# Replacements in a minibinder against a Nitrososphaerota response regulatory domain-containing protein

The target was a response regulatory domain-containing protein from Nitrososphaerota.

Target sequence: MVLSQRRRTNIKPRLRIIIADDNRDVTSILAGTFGLKGYEVHKTYSAEECLNKVNELDGKVDIVFVDGKIAADRAAILIIKVKRINSNIRIMALAEDENDKTRVLDYGADEFATKPISAETIVDKISAMLLTREPR

Starting binder sequence: MRLTEKQAEKIVRDAIREAERRGIDPNDEEAIKRIMLEKYPFYNYGENRKKLERALRRVLRSR

Modelled complex:
């Protein structure tokens, strides 16, 4: 019996990102941005739809990008439920300001950005989050 | 991602600072618009675009 056999690592699959924002123009622009970076993008328009998508994918999601307003009074519930499905899912939340920062991080978001957010900031923060997790 | 008027003004002022860093005339409205779109593409739609254009004119007028 070969005692040290390693499984051959397959070609790395595309990273999966779920976008959660109630505005279809915003999700389309973000999907284009993430698509150019090579992500497999799933657009959702409510906290409930986002959670349903995570379940549909059996928790095999790398990043959830959520606008704080879509999860406003239910942000903690969304973040907690996503992490319970798979604690390796990284969650980036958009905060309205620095006061919101503490709130979203207390709920368990892995990263945040304050509005207004630049394209460079989104890319940098997503790259940083991916350095701290294993591929799905 | 709806902008407030204060957030739109932040974008305009950041674009002006970027223009200054690049040696671009910070009062050149069209150049500032290009920098705004380059750095903040997610807000170039609907009411956000209108807020950005109003904020740009307001900030440039106050300089």
């Amino acid at each position: 019996m070969v005692l040290s056999q390693r499984r051959r690592t397959n070609i790395k699959p595309r990273l999966r990102i779920i976008i959660a924002d109630d505005n279809r123009d915003v999700t389309s622009i973000l999907a284009g941005t993430f698509g150019l970076k090579g992500y497999e993008v799933h657009k959702t328009y409510s906290a409930e739809e986002c959670l349903n998508k995570v379940n549909e994918l059996d928790g095999k999601v790398d990043i959830v990008f959520v606008d704080g307003k879509i999860a406003a009074d239910r942000a903690a519930i969304l973040i907690i439920k996503v992490k319970r499905i798979n604690s390796n899912i990284r969650i980036m939340a958009l905060a309205e300001d620095e006061n919101d920062k503490t709130r979203v991080l207390d709920y368990g978001a892995d990263e945040f950005a304050t509005k207004p957010i630049s394209a460079e900031t989104i890319v940098d923060k997503i790259s940083a989050m991916l350095l701290t997790r294993e591929p799905r | 991602m709806r902008l407030t008027e204060k957030q739109a003004e932040k974008i305009v002022r950041d674009a002006i600072r970027e223009a200054e860093r690049r040696g671009i005339d910070p009062n050149d409205e069209e150049a500032i618009k290009r920098i705004m779109l380059e750095k903040y593409p997610f807000y170039n739609y609907g009411e956000n675009r209108k807020k950005l254009e109003r904020a740009l004119r307001r900030v440039l007028r106050s300089r």

All structures described here are computer models of the binder with its target, and all binding outcomes are predictions drawn from them, not measurements.

## Design 1: M1E + I11L + F42I

In the starting binder, which served as the template, M1 touched target V26 and L94, and I11 in helix 1 met target P116. Binder loop residue F42 lay against target I29, L30, T33, A119 and I122. The replacements were predicted to be severely damaging, and no reliable pose emerged. A new charge and altered side-chain shapes may have disturbed these largely nonpolar contacts.

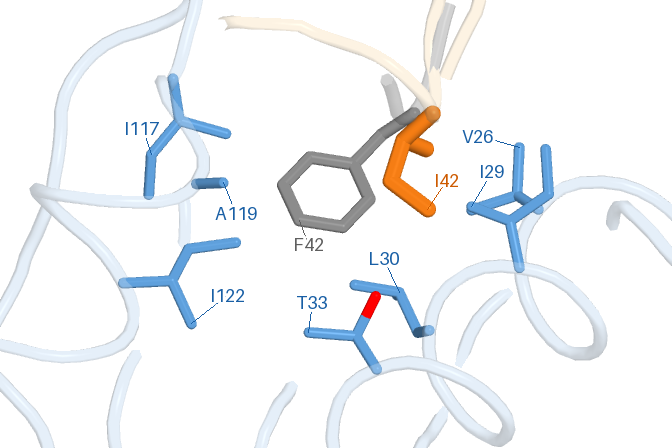
F42I, laid onto the template's pose near target I29, L30 and I122, with the old side chain gray, the new one orange and target residues blue. These views use one predicted model apiece and draw its polar contacts as dashes; some don't hold up in repeat predictions, and the text doesn't count them.

## Design 2: Y40R + Y43N + Y45F

These tyrosines shared the binder's loop. Y40 covered target P116, I117 and S118; Y43 touched target P116 and hydrogen-bonded to the I117 backbone; Y45 met target N23, D25 and V26. The combination was predicted to be strongly deleterious, leaving the binder's placement uncertain. Losing the rings beside target P116 was one plausible cause.

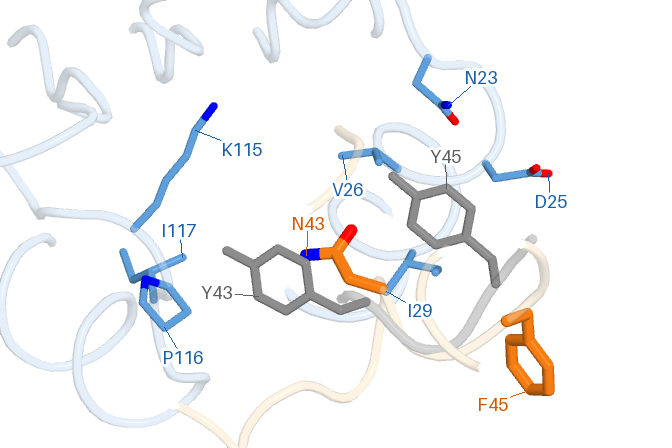
Y45F and Y43N, overlaid on the template's pose near target D25, V26 and P116.

## Design 3: Y40L + F42M + Y45I

Aliphatic side chains replaced the binder's rings at Y40, beside target P116 to S118, at F42, beside target I29 and L30, and at Y45, beside target D25 and V26. The result was predicted to be highly damaging, with no dependable binding mode. Hydrophobic character alone apparently could not preserve the loop's fit.

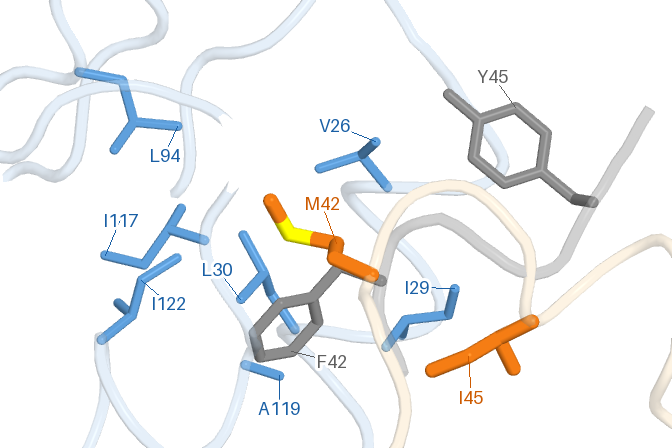
F42M and Y45I, with target V26, I29, L30 and I117.

## Design 4: Q7N + I11H + K39D

Binder Q7, in helix 1, hydrogen-bonded to target E96 and touched K115 and P116, the last also contacted by binder I11. Binder K39, in helix 2, formed a backbone-to-backbone hydrogen bond with target A119. Together the replacements were predicted to be very deleterious, and the complex could not be modeled with confidence. The shorter asparagine may have failed to reach target E96, though it was not tested alone.

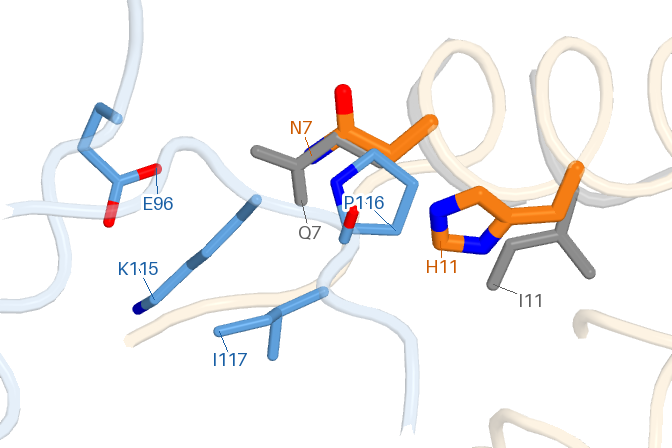
Q7N and I11H, superimposed on the template's pose beside target E96, K115 and P116.

## Design 5: P41I

Binder P41 rested against target A119 from within the loop. Isoleucine here was predicted to be severely damaging and gave no trustworthy pose. Proline restricts backbone rotation, so it probably helped hold the neighboring side chains in position, something a hydrophobic substitute would not necessarily do.

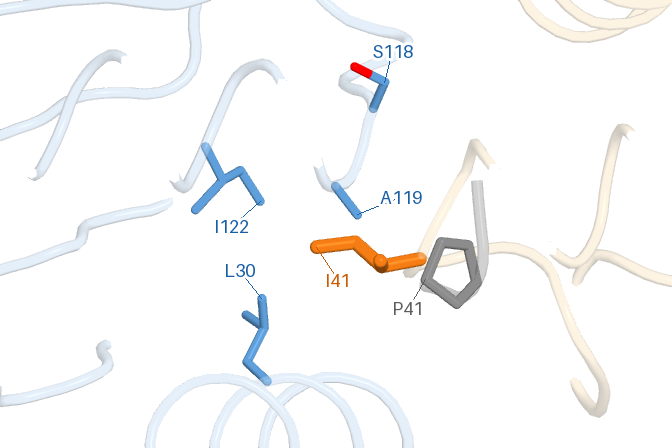
P41I, placed on the template's pose near target S118, A119 and I122.

## Design 6: M1F + Y40N + Y43H

Binder M1 contacted target V26 and L94, while Y40 and Y43 lay along target P116 and I117. This set was predicted to be deleterious, and its docking was uncertain. Smaller, polar residues may have covered the target's proline poorly, although the bulkier N-terminal residue could also have contributed.

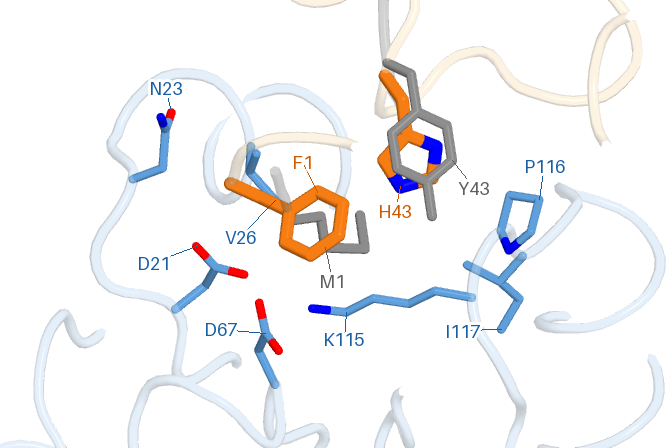
M1F and Y43H, overlaid on the template's pose near target V26, K115 and P116.

## Design 7: Q7F + I11H + Y45F

Binder Q7 and I11 met target P116, with Q7 also bonded to target E96, and binder Y45 touched target N23, D25 and V26. Modeling predicted the replacements to be strongly damaging and found no convincing arrangement. Phenylalanine could not supply the glutamine's hydrogen bond, but I11H, shared with design 4, was also a suspect.

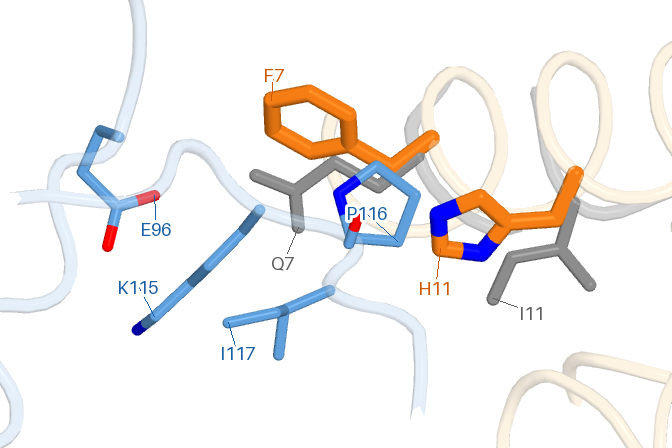
Q7F and I11H, laid onto the template's pose beside target E96 and P116.

## Design 8: K39M

Binder K39 engaged target A119 through its main chain. Methionine was predicted to be neutral, and the template stayed the same. The backbone hydrogen bond persisted, suggesting that this contact did not depend on lysine's charge.

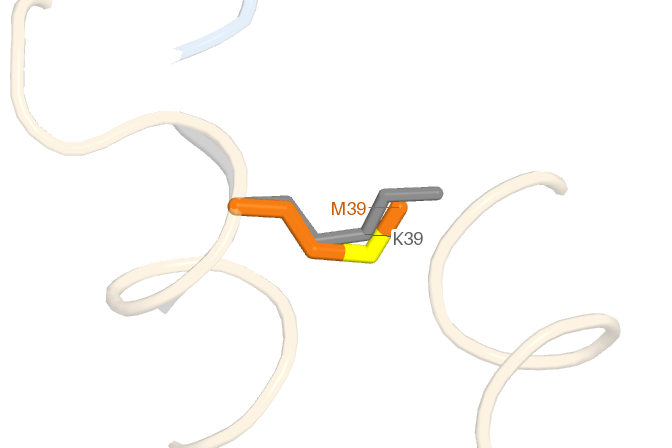
K39M, with no target residue close enough to be drawn.

## Design 9: Y45V

The ring of binder Y45 lay against target N23, D25 and V26. Its replacement was predicted to be tolerated, without a gain, and was not adopted. Valine only grazed target D25 and I29. Binder F42 gained contact with target I117 and S118, while binder Y43 lost its hydrogen bond. These shifts may have offset one another; a ring at position 45 appeared dispensable.

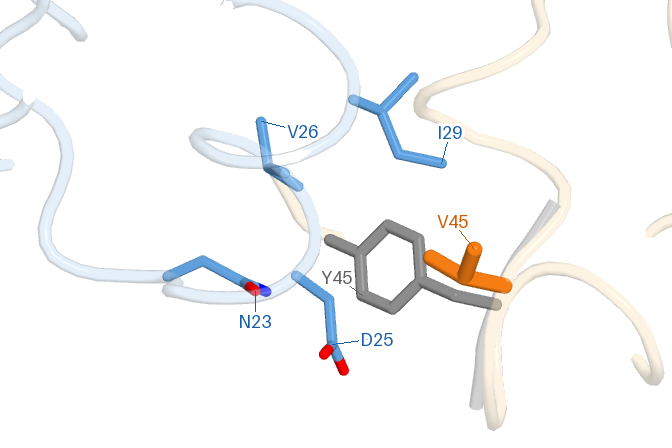
Y45V, with target N23, D25, V26 and I29.

## Design 10: Y43R

Binder Y43 combined packing on target P116 with a hydrogen bond to the target's I117 backbone. Arginine was predicted to be highly deleterious, and no credible pose remained. A flat aromatic ring suits a proline surface, whereas arginine is flexible and would bring positive charge near target K115. The loss of tyrosine may also have contributed in designs 2 and 6.

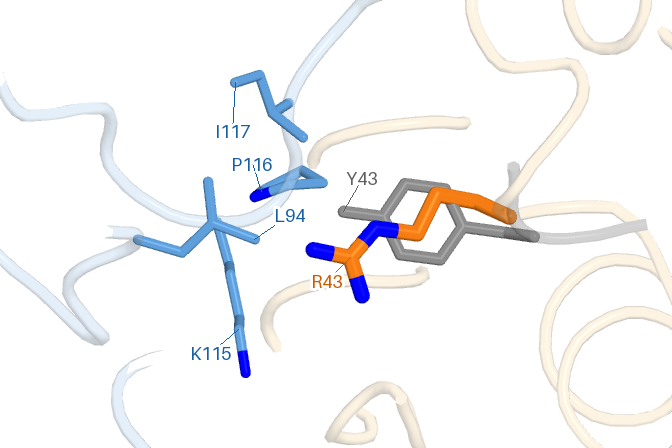
Y43R, superimposed on the template's pose near target K115, P116 and I117.

## Design 11: F42Q

Binder F42 occupied the mostly hydrophobic patch formed by target I29, L30, T33, A119 and I122. Glutamine was predicted to be beneficial, and this design became the template.

Q42 packed against target V26, I29 and L30 and hydrogen-bonded to the I117 backbone. Binder P41 and Y45 gained contact with target I29, and Y40 lost target P116. Binder M1 exchanged its packing for a backbone hydrogen bond to target N23. The likely advantage was that glutamine could satisfy a backbone polar group at the edge of the patch while still touching nonpolar neighbors.

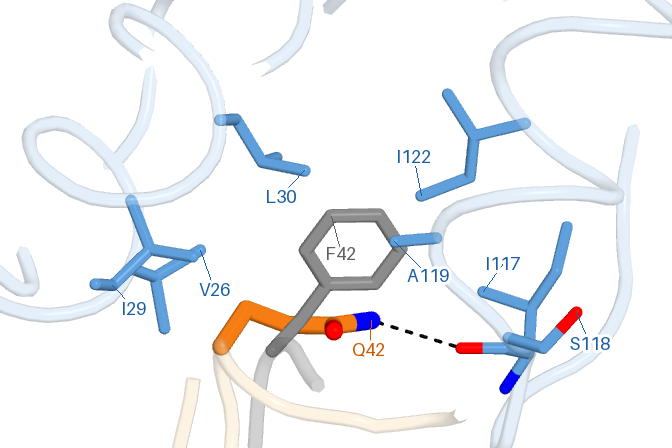
F42Q, with target V26, I29, L30 and I117.

## Design 12: K10Y + K39R + Y45F

Binder K10, in helix 1, touched target P116, K39 bonded to the backbone of target A119, and Y45 now met target D25 and I29. The combination was predicted to be damaging and was set aside.

The new residues preserved those contacts, and F45 added target V26. However, binder Q7 lost its bond to target E96 and its packing on K115, bonding instead to the K115 backbone. Binder M1 lost its bond to target N23, while Y40 regained target P116. The bulky Y10 may have displaced nearby Q7, though no design isolated that effect.

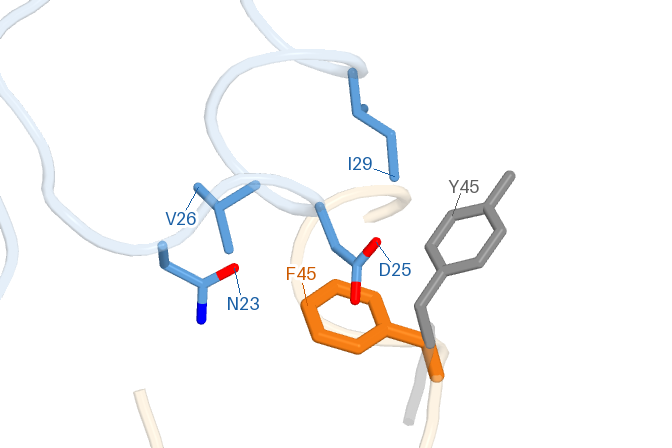
Y45F, with target N23, D25, V26 and I29.

## Design 13: K10W + K39S + Y43S

Binder K10 and Y43 both contacted target P116, and K39 held the backbone link to target A119. These replacements were predicted to be severely deleterious, with no well-defined pose. Removing the Y43 ring could have sufficed, given design 10, and tryptophan may have added crowding.

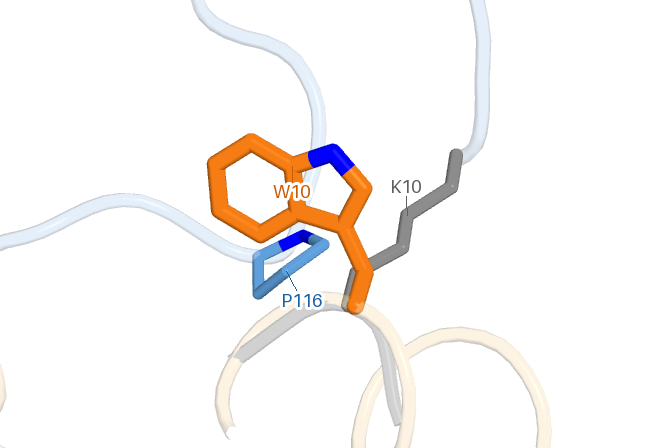
K10W, placed on the template's pose beside target P116.

## Design 14: K10T + Y45V + K50P

Binder K10 touched target P116 and Y45 touched target D25 and I29, whereas K50, in helix 3, had no persistent target contact. The set was predicted to be advantageous and was carried forward as the template.

T10 kept target P116, V45 kept target D25, and P50 remained off the interface. Binder M1 left target N23 for V26 and L94, Y40 regained target P116, and Q42 lost target V26 and I29. Smaller side chains may have eased the fit, or proline may have influenced the binder's shape. The contacts did not reveal which replacement mattered.

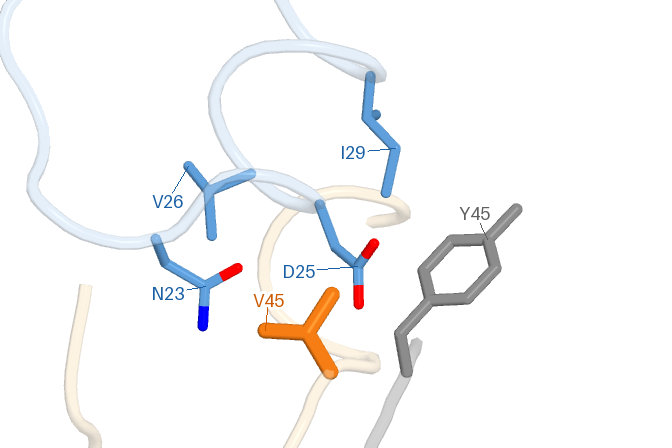
Y45V, shown beside target N23, D25, V26 and I29.

## Design 15: Q7K + K39N + Q42M

In this template, binder Q7 touched target K115 and P116, and K39 bonded to target A119. Binder Q42 met target L30 and bonded to the I117 backbone. The new combination was predicted to be strongly damaging, and the binder could not be placed reliably. Methionine lacks the amide for that bond, and lysine at binder position 7 may have been repelled by target K115.

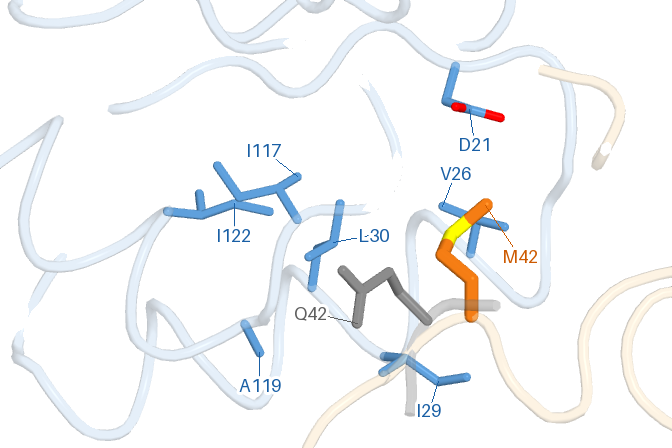
Q42M, overlaid on the template's pose near target V26, L30 and I117.

## Design 16: L3Y

Binder L3, in the N-terminal loop, only brushed target P116. Tyrosine was predicted to be deleterious and was not retained. It made no lasting target contact, although binder V45 gained target I29. The larger ring thus added no packing against the target, but the contacts did not clearly explain the decline.

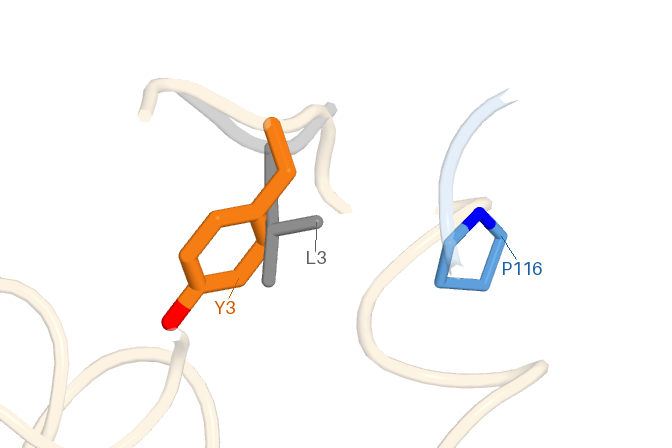
L3Y, with target P116.

## Design 17: N44M

Binder N44 lay in the interface loop without consistently touching the target. The prediction for methionine was neutral, leaving the template unchanged. M44 also made no stable contact. Binder Q42 regained target V26 and I29, Y40 lost target P116, and M1 traded its packing for a bond to target N23. These shifts apparently balanced out.

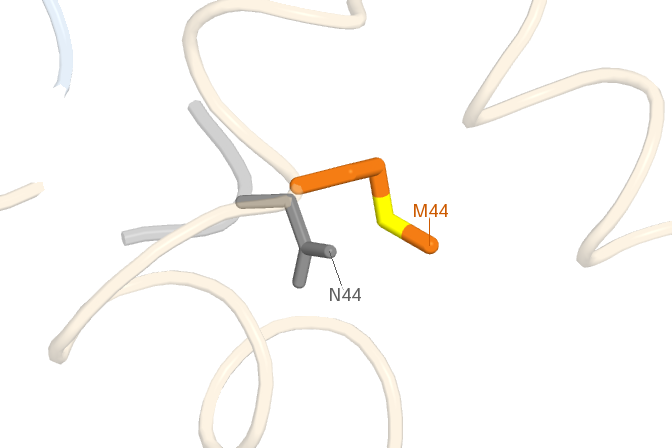
N44M, with no target residue near enough to be shown.

## Design 18: K39L + Q42K + Y43H

Binder K39 bonded to the backbone of target A119, and both Q42 and Y43 bonded to that of target I117. Q42 also touched target L30, and Y43 met target K115 and P116. Replacing all three was predicted to be very damaging, and the modeled pose was unreliable. Lysine probably placed a charge among nonpolar residues, while histidine lacked tyrosine's reach.

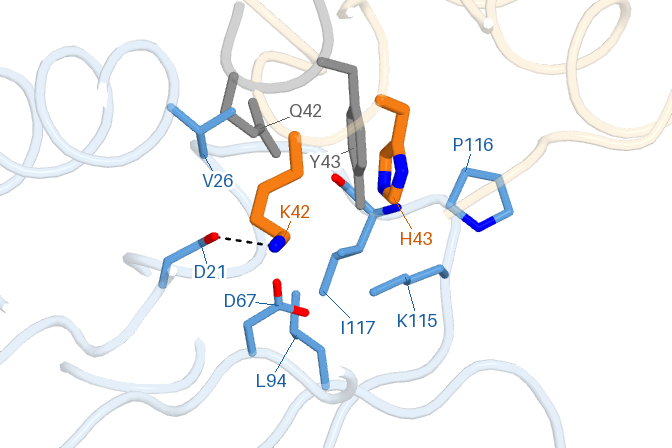
Q42K and Y43H, with target V26, K115, P116 and I117.

## Design 19: R2S + R13E + N44M

Binder R2, in the N-terminal loop, held a positive charge close to target K69. Neither R13, in helix 1, nor N44 had a lasting target contact. The replacements were predicted to be beneficial, and all three were adopted.

None of the new residues touched the target consistently. Binder Q42 regained target V26 and I29, and V45 regained target I29. Binder M1 lost target V26 and L94, and Y40 lost target P116. Because N44M alone had been neutral, relief of repulsion by R2S was a plausible explanation, but it could not be separated from R13E or a combined effect.

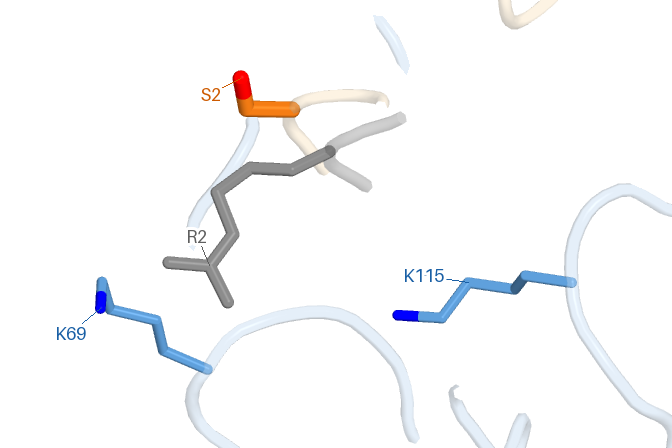
R2S, with target K69 and K115.

## The final design and the target's preferences

Design 19 was the best overall, carrying R2S + K10T + R13E + F42Q + N44M + Y45V + K50P. It was predicted to be a large improvement on the starting binder, with a confidently modeled interface.

Final binder sequence: MSLTEKQAETIVEDAIREAERRGIDPNDEEAIKRIMLEKYPQYMVGENRPKLERALRRVLRSR

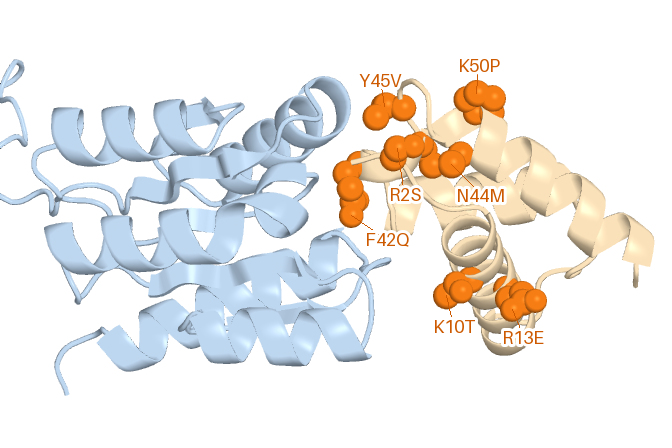
The final complex, with the target pale blue, the binder pale orange and side chains that differ from the start as orange spheres.

The predictions favored a binder whose loop at positions 40 to 43 lay along target P116 to A119. Single replacements gave the clearest evidence: proline at binder position 41, against target I29 and A119; tyrosine at 43, on target P116; and glutamine at 42, touching target V26, I29 and L30 while bonding to the I117 backbone. Binder Y40, on target I117 and S118, also appeared worth keeping, though it was only replaced in combinations.

In helix 1, the favored binder had glutamine at 7 to reach target E96, with threonine at 10 and isoleucine at 11 against target P116, again on evidence from combined replacements. Binder position 39 contributed its backbone and accepted methionine, and valine sufficed at 45 beside target D25 and I29.

The predictions argued against giving up binder P41 or Y43 and against tyrosine at position 3. More tentatively, they disfavored large aromatics at binder position 10, a charge at 42, and positive side chains near target K69 or K115.